# Redesigning a minibinder for a Klebsiella nuclease-like protein

The starting design was a 66-residue minibinder set against a PD-(D/E)XK nuclease-like domain-containing protein from Klebsiella pneumoniae. All structures and binding effects here were computed, and confirming them would take experiments.

Target: SHYWTDPETGELCRIRPDKRLKNHPVLLDVKKVADMERFSRHIEEFRYHVQDAMYREGTQQTTGVPHGFFFLAVSETIDCGRYPVRVFELDAQDVDTGYALYRRDLNTYHQCRETGDWGGFEVIKRPEWARKQDMYV

Starting design: GETILEKPFKSDIDEPYDAMLDLFDEALIKGKLKEGYIEKNPDSDDPDEYKIRFIFDSPNPKRITV

The two are predicted to dock like this:
Amino acid sequence: SHYWTDPETGELCRIRPDKRLKNHPVLLDVKKVADMERFSRHIEEFRYHVQDAMYREGTQQTTGVPHGFFFLAVSETIDCGRYPVRVFELDAQDVDTGYALYRRDLNTYHQCRETGDWGGFEVIKRPEWARKQDMYV
Amino acid sequence: GETILEKPFKSDIDEPYDAMLDLFDEALIKGKLKEGYIEKNPDSDDPDEYKIRFIFDSPNPKRITV
């Protein structure tokens, strides 16, 4: 793990990179995928662009050196006798979006800590399709 | 030309990810990766032995077993 104090908010941050290359300023993060064609969807669903941005920032803060970030995607599904392995890098726009989201979330966390206000309870509904079915009970 | 980096590993001892990371750490990865895959090792009678292979474009083609 790598720890640093965020210079803007003062919050203690932590990352756990899978691998930092010895001879290159590059981070690798290994992802298992059932379907390689769905990896783009997984980035959005699991917020891998946020992870990317945070890991770049944390590594820069702890080493003083900007690092690249790559996903090493390993298929769990065999294709023609082989399990495909691919290396992906996010484009700059997605990295920038991830950074903005990382900063937003860290600032929100900081505000909650300073005020003690972590929000209240919320009214939640069952999905609309289920509620519509109630009229036939 | 093509440069091939490869490493055998055993699924009952090694994580496939450790083998992939070792290859990446030991190799120049500045070339364009054409293909990467894991397969049962065709050169082995051990049913638990696999091979990971990365194939890059390279002006000086070579094969490296790590």

The binder's first helix laid Y17, M20, L21 and F24 across a hydrophobic patch formed by target L28, V30, L72, V74 and V87. Its second strand paired with a target strand, through backbone hydrogen bonds from G36 and I38 to target V85 and Y83. Nearby, binder E35, Y37 and E39 surrounded target R82.

Each candidate was made from the best design so far, called the parent. All changes were to the binder.

(1) M20K, Y37Q and E39Y replaced a methionine resting on target L72 and V74 and two partners of target R82. Predicted binding was much weaker, and no reliable pose emerged. Putting a charge in the hydrophobic patch and giving up a salt bridge may both have hurt.

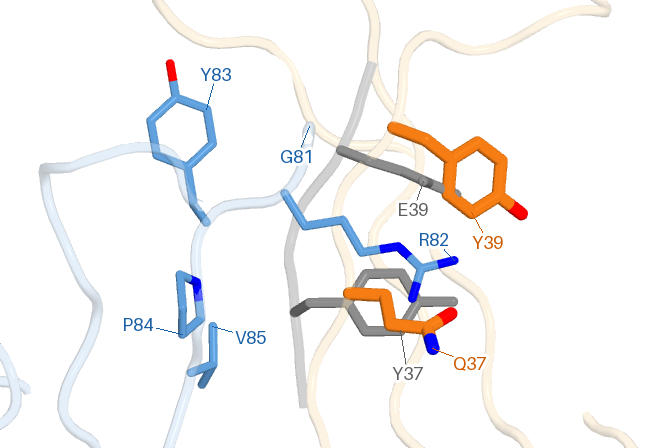
Y37Q and E39Y laid onto the parent's pose by target R82, with old side chains gray, new ones orange and target residues blue. Dashes in these pictures mark polar contacts in a single prediction; the description keeps to bonds found in a majority of the models.

(2) K30I changed a helix residue with no lasting target contact, while E39D shortened an acid paired with target R82. The modelled interaction stayed about the same, and the parent was kept. D39 still formed the salt bridge, suggesting that either acid could serve.

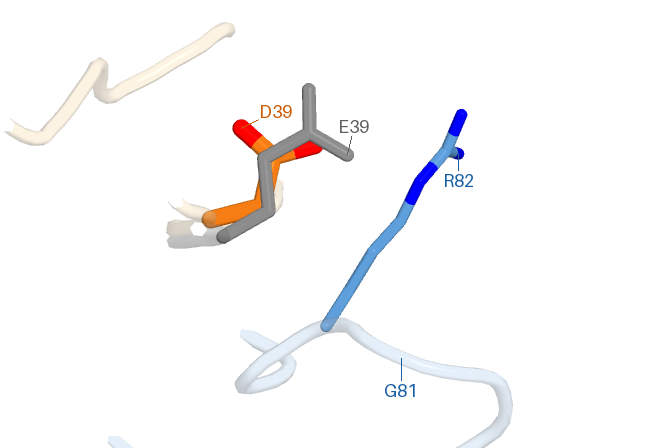
E39D beside target G81 and R82.

(3) D25Y replaced an aspartate that touched target L21 and hydrogen-bonded to the target K22 backbone, and F54I removed a ring from target V85. Predicted binding hardly moved, so neither was adopted. Y25 reached target L21, H24, V26 and F70, while I54 lost contact. Gain and loss may have cancelled.

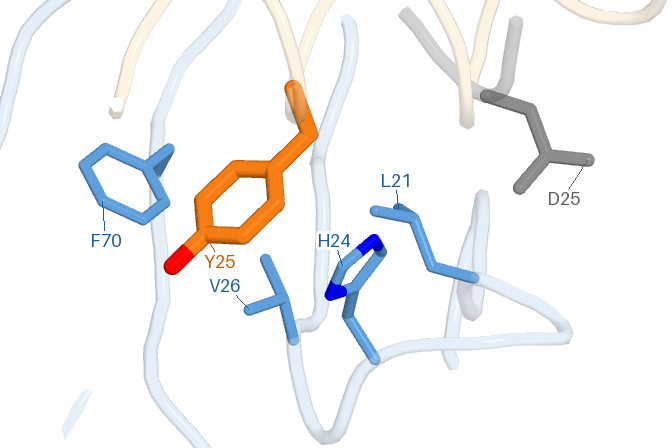
D25Y near target L21, H24, V26 and F70, with the parent laid onto the new pose.

(4) M20A trimmed the side chain on target L72 and V74, and D25E lengthened the acid beside target L21 and K22. Predicted binding was stronger, and this became the parent. A20 retained only target L72, and E25 only target L21. These contacts did not explain the gain, and neither change was tested alone.

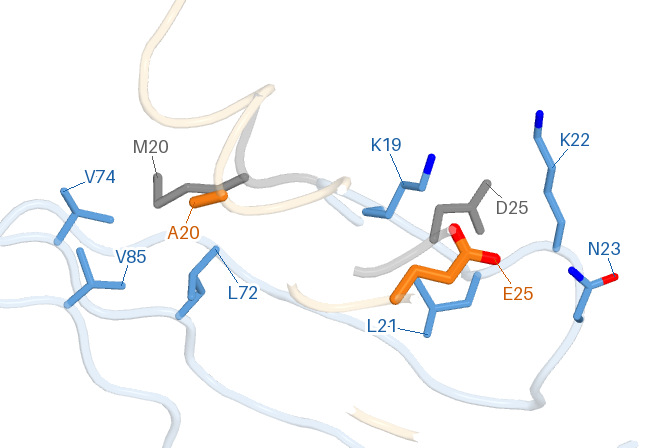
D25E and M20A with target L21, K22, L72 and V74.

(5) E25W replaced the glutamate on target L21, and I38D replaced the strand isoleucine lying against target Y83 and V85. The modelled interaction got weaker, with no dependable pose. Since position 25 had tolerated an aromatic ring, the likelier culprit was aspartate, which suits neither strands nor hydrophobic neighbours.

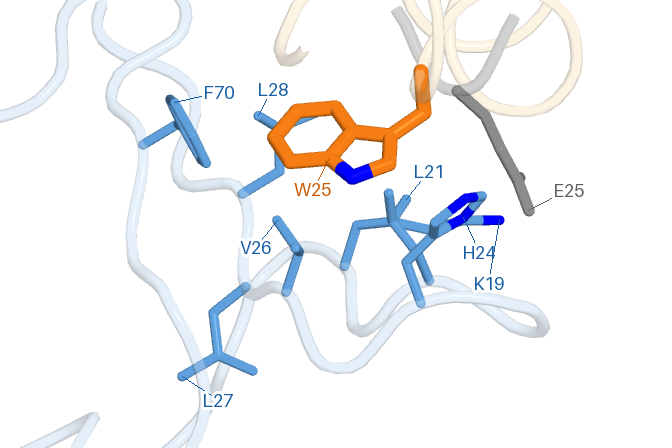
E25W laid onto the parent's pose near target L21, H24 and F70.

(6) L21I reshaped a leucine touching target K19, L28 and V30, while G36Y added a ring where the backbone bonded to target V85. Predicted binding was far weaker, and the binder could not be placed reliably. Tyrosine may have crowded the strand pairing, or isoleucine may have fitted the helix poorly.

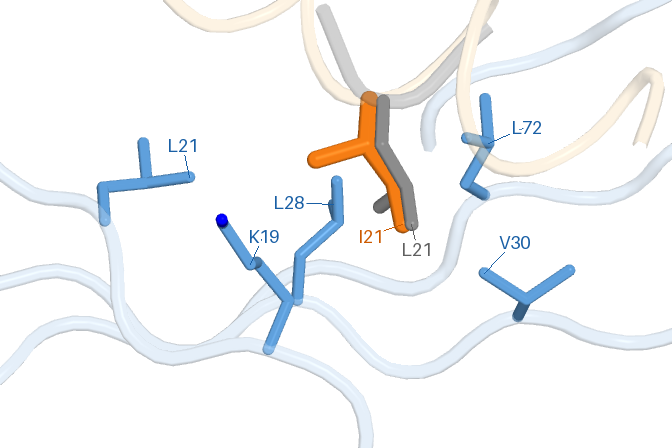
L21I among target K19, L28 and V30.

(7) P16A, A27G and K40P altered three residues with no consistent target contact. Predicted binding was essentially unchanged, and the parent stayed. P40 grazed target G81 and binder D22 gained a salt bridge to target K19. Perhaps offsetting this, binder F24 left target F70 and binder E35 lost its bridge to target R82.

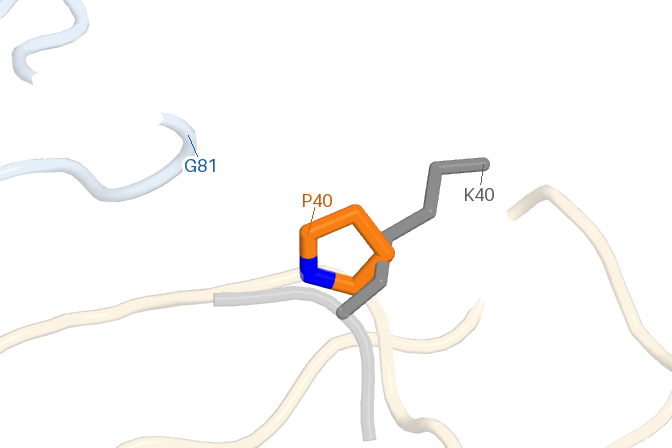
K40P beside target G81.

(8) L21F, E25S and L28G changed three helix residues: the first touched target K19, L28 and V30, the second target L21, and the third target L21, H24 and V26. The modelled interaction held level, and none was kept. F21 turned toward target K19, L21 and K22, while S25 and G28 hydrogen-bonded to the target's K22–H24 loop, possibly compensating for lost hydrophobic packing.

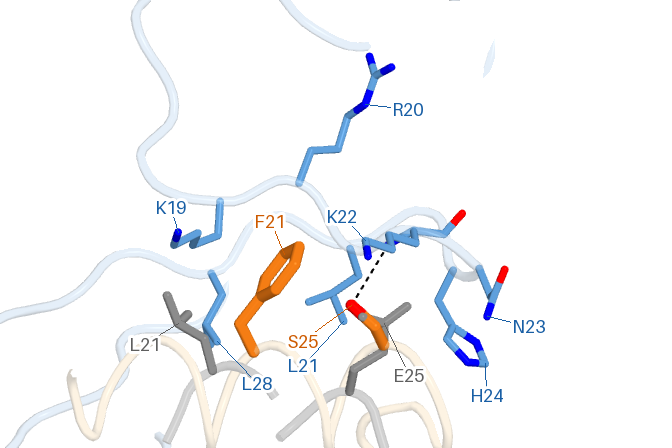
L21F and E25S along target K19 to H24.

(9) L21H and E25Q revisited the leucine on target K19, L28 and V30 and the glutamate on target L21, while G36M replaced the glycine paired with target V85. Predicted binding weakened, leaving the pose uncertain. Both candidates with a bulky residue 36 had now lost ground, hinting at limited room, though both also changed position 21.

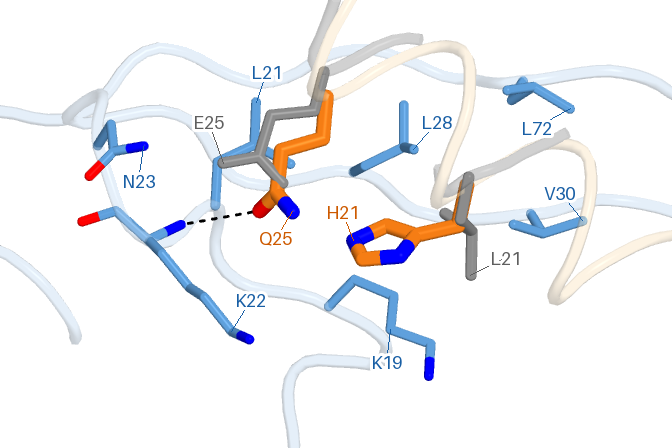
L21H and E25Q near target K19, L21, L28 and V30.

(10) I38Q made the residue on target Y83 and V85 polar, and E39K reversed a charge paired with target R82. The modelled interaction got weaker. Q38 kept its backbone bond but stopped packing against target Y83, and K39 merely brushed target G81. Either the lost packing or the lost salt bridge could have been responsible.

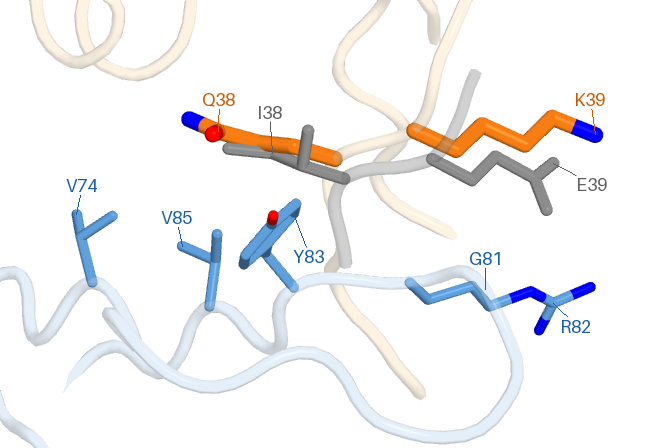
I38Q and E39K with target R82, Y83 and V85.

(11) Y17R replaced the ring on target V30, K32 and V74, A20R the alanine on target L72, and L33Y the leucine on target V87. Predicted binding came out weaker. R17 formed a salt bridge with target D18, and Y33 a hydrogen bond to the target V85 backbone, but R20 found no stable partner. The new polar contacts apparently did not repay the lost hydrophobic cover.

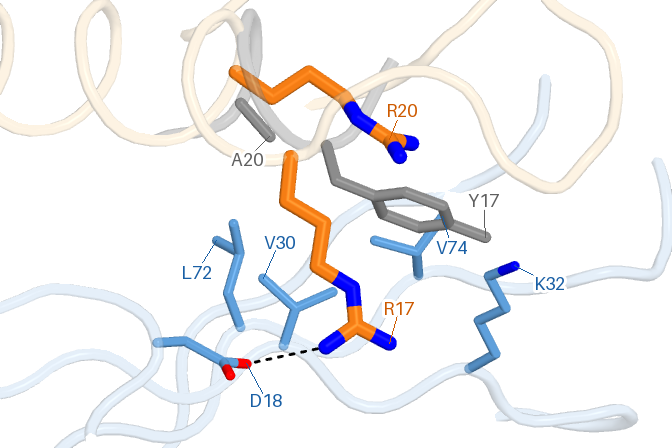
Y17R and A20R with target D18, V30, L72 and V74.

(12) Y17W enlarged the ring on target V30, K32 and V74, and Y37G removed one that lay against and hydrogen-bonded to target R82. The modelled interaction weakened. W17 no longer reached target V74, and G37 only skimmed the target strand. Glycine's flexibility may also have loosened the pairing.

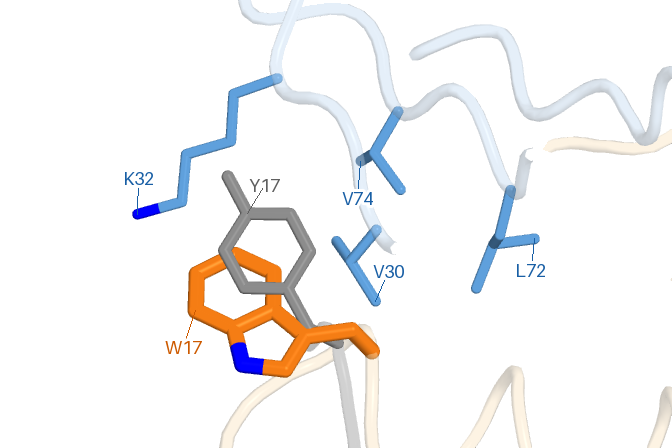
Y17W beside target V30, K32 and V74.

(13) E39W replaced an acid bridging to target R82, and F54M the ring on target V85. Predicted binding was weaker. W39 made only glancing contact with target G81 and R82, as did M54 with target V87. Every candidate lacking an acid at 39 had fared worse, suggesting that the bridge mattered, although it was never removed alone.

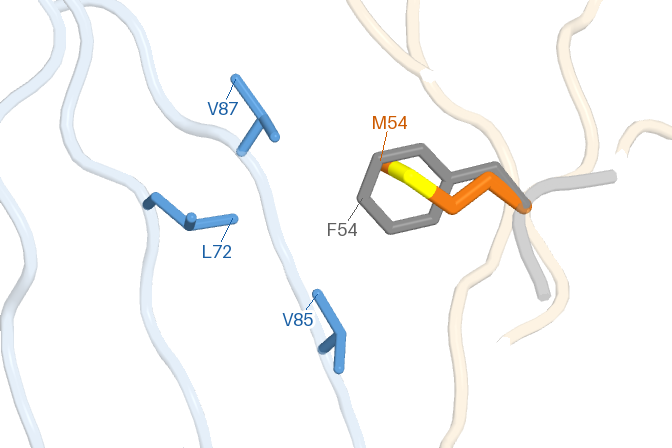
F54M near target L72, V85 and V87.

(14) A27G, K30D and K40P changed three residues that had no regular contact with the target. Predicted binding was much stronger, and all three were carried forward. P40 just grazed target G81, while G27 and D30 still made no lasting contact. Elsewhere, binder L21 gained target D18, and binder D22 and E25 engaged target K19.

Candidate 7 shared A27G, K40P and the D22 salt bridge, so the difference lay in adding K30D, keeping P16, or both. A more negative helix may have suited the target's basic K19–K22 stretch.

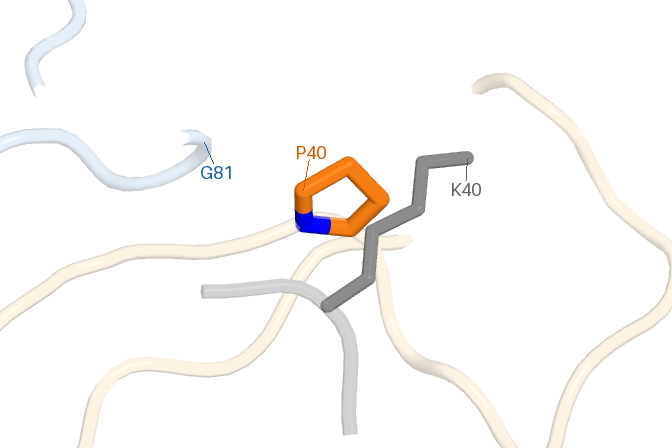
K40P next to target G81.

(15) F24K replaced the ring on target L28, F70 and V87, L28K the leucine on target H24, and I38V the isoleucine on target Y83 and V85. The modelled interaction got far weaker. Neither lysine held a contact, V38 lost its packing against target Y83, and the binder shifted, taking its Y17 off the patch. Charge in place of the F24 ring was a plausible cause.

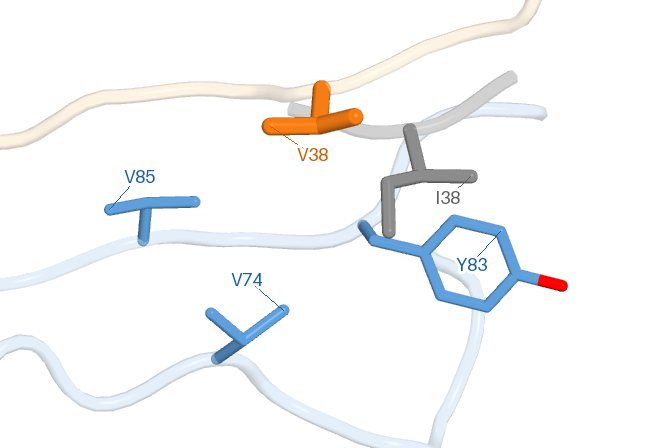
I38V with target V74, Y83 and V85.

(16) E25N neutralised an acid that lay along target K19, L21 and K22 and formed a salt bridge with that K19, while L33V shortened the leucine on target V87. Predicted binding was much weaker. N25 still hydrogen-bonded to the loop, but V33 lost contact, and target K19 lost its bridges to both binder positions 22 and 25. Charge and reach may both have counted.

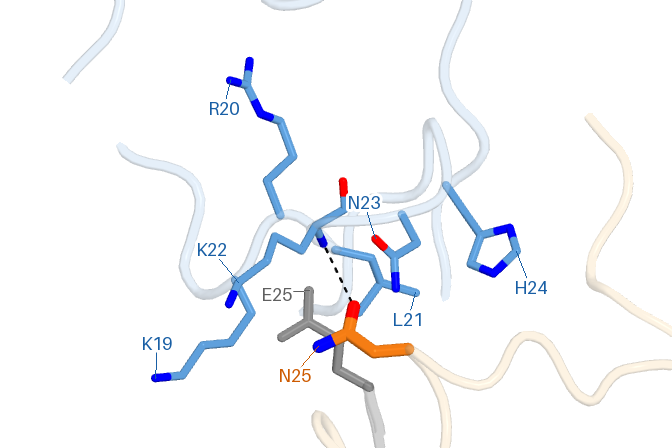
E25N along target K19 to H24.

The best design was candidate 14, carrying M20A, D25E, A27G, K30D and K40P. Its interface was confidently modelled, and its predicted binding was much stronger than at the start.

Final design: GETILEKPFKSDIDEPYDAALDLFEEGLIDGKLKEGYIEPNPDSDDPDEYKIRFIFDSPNPKRITV

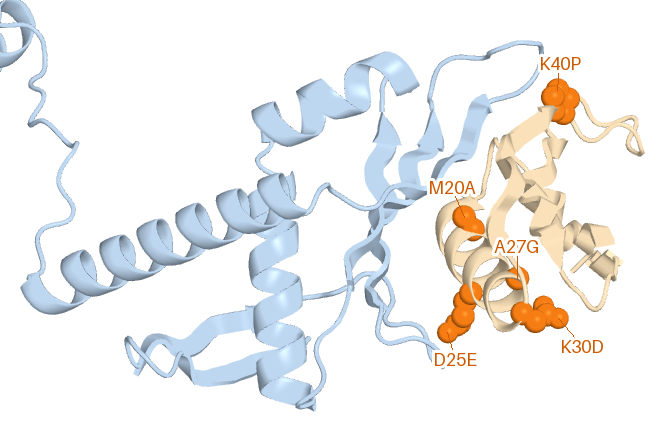
The final complex, with the target pale blue, the binder pale orange and side chains that differ from the start as orange spheres.

Because changes always came in groups, preferences at single positions remain inferences. The predictions favored a hydrophobic binder face over the target's strands: rings at Y17 and F24, leucines at 21 and 33, and a small alanine sufficing at 20. They favored strand pairing through binder G36 and I38, with F54 on target V85 and Y37 on target R82. They also favored acids facing the target's basic residues, at binder 22 and 25 for target K19 and at 35 and 39 for target R82, although 25 tolerated tyrosine and serine in earlier parents. On the same evidence, a binder should avoid positive charge at 17, 20 or 24, bulk at 36, a polar residue at 38, and loss of the acid at 39.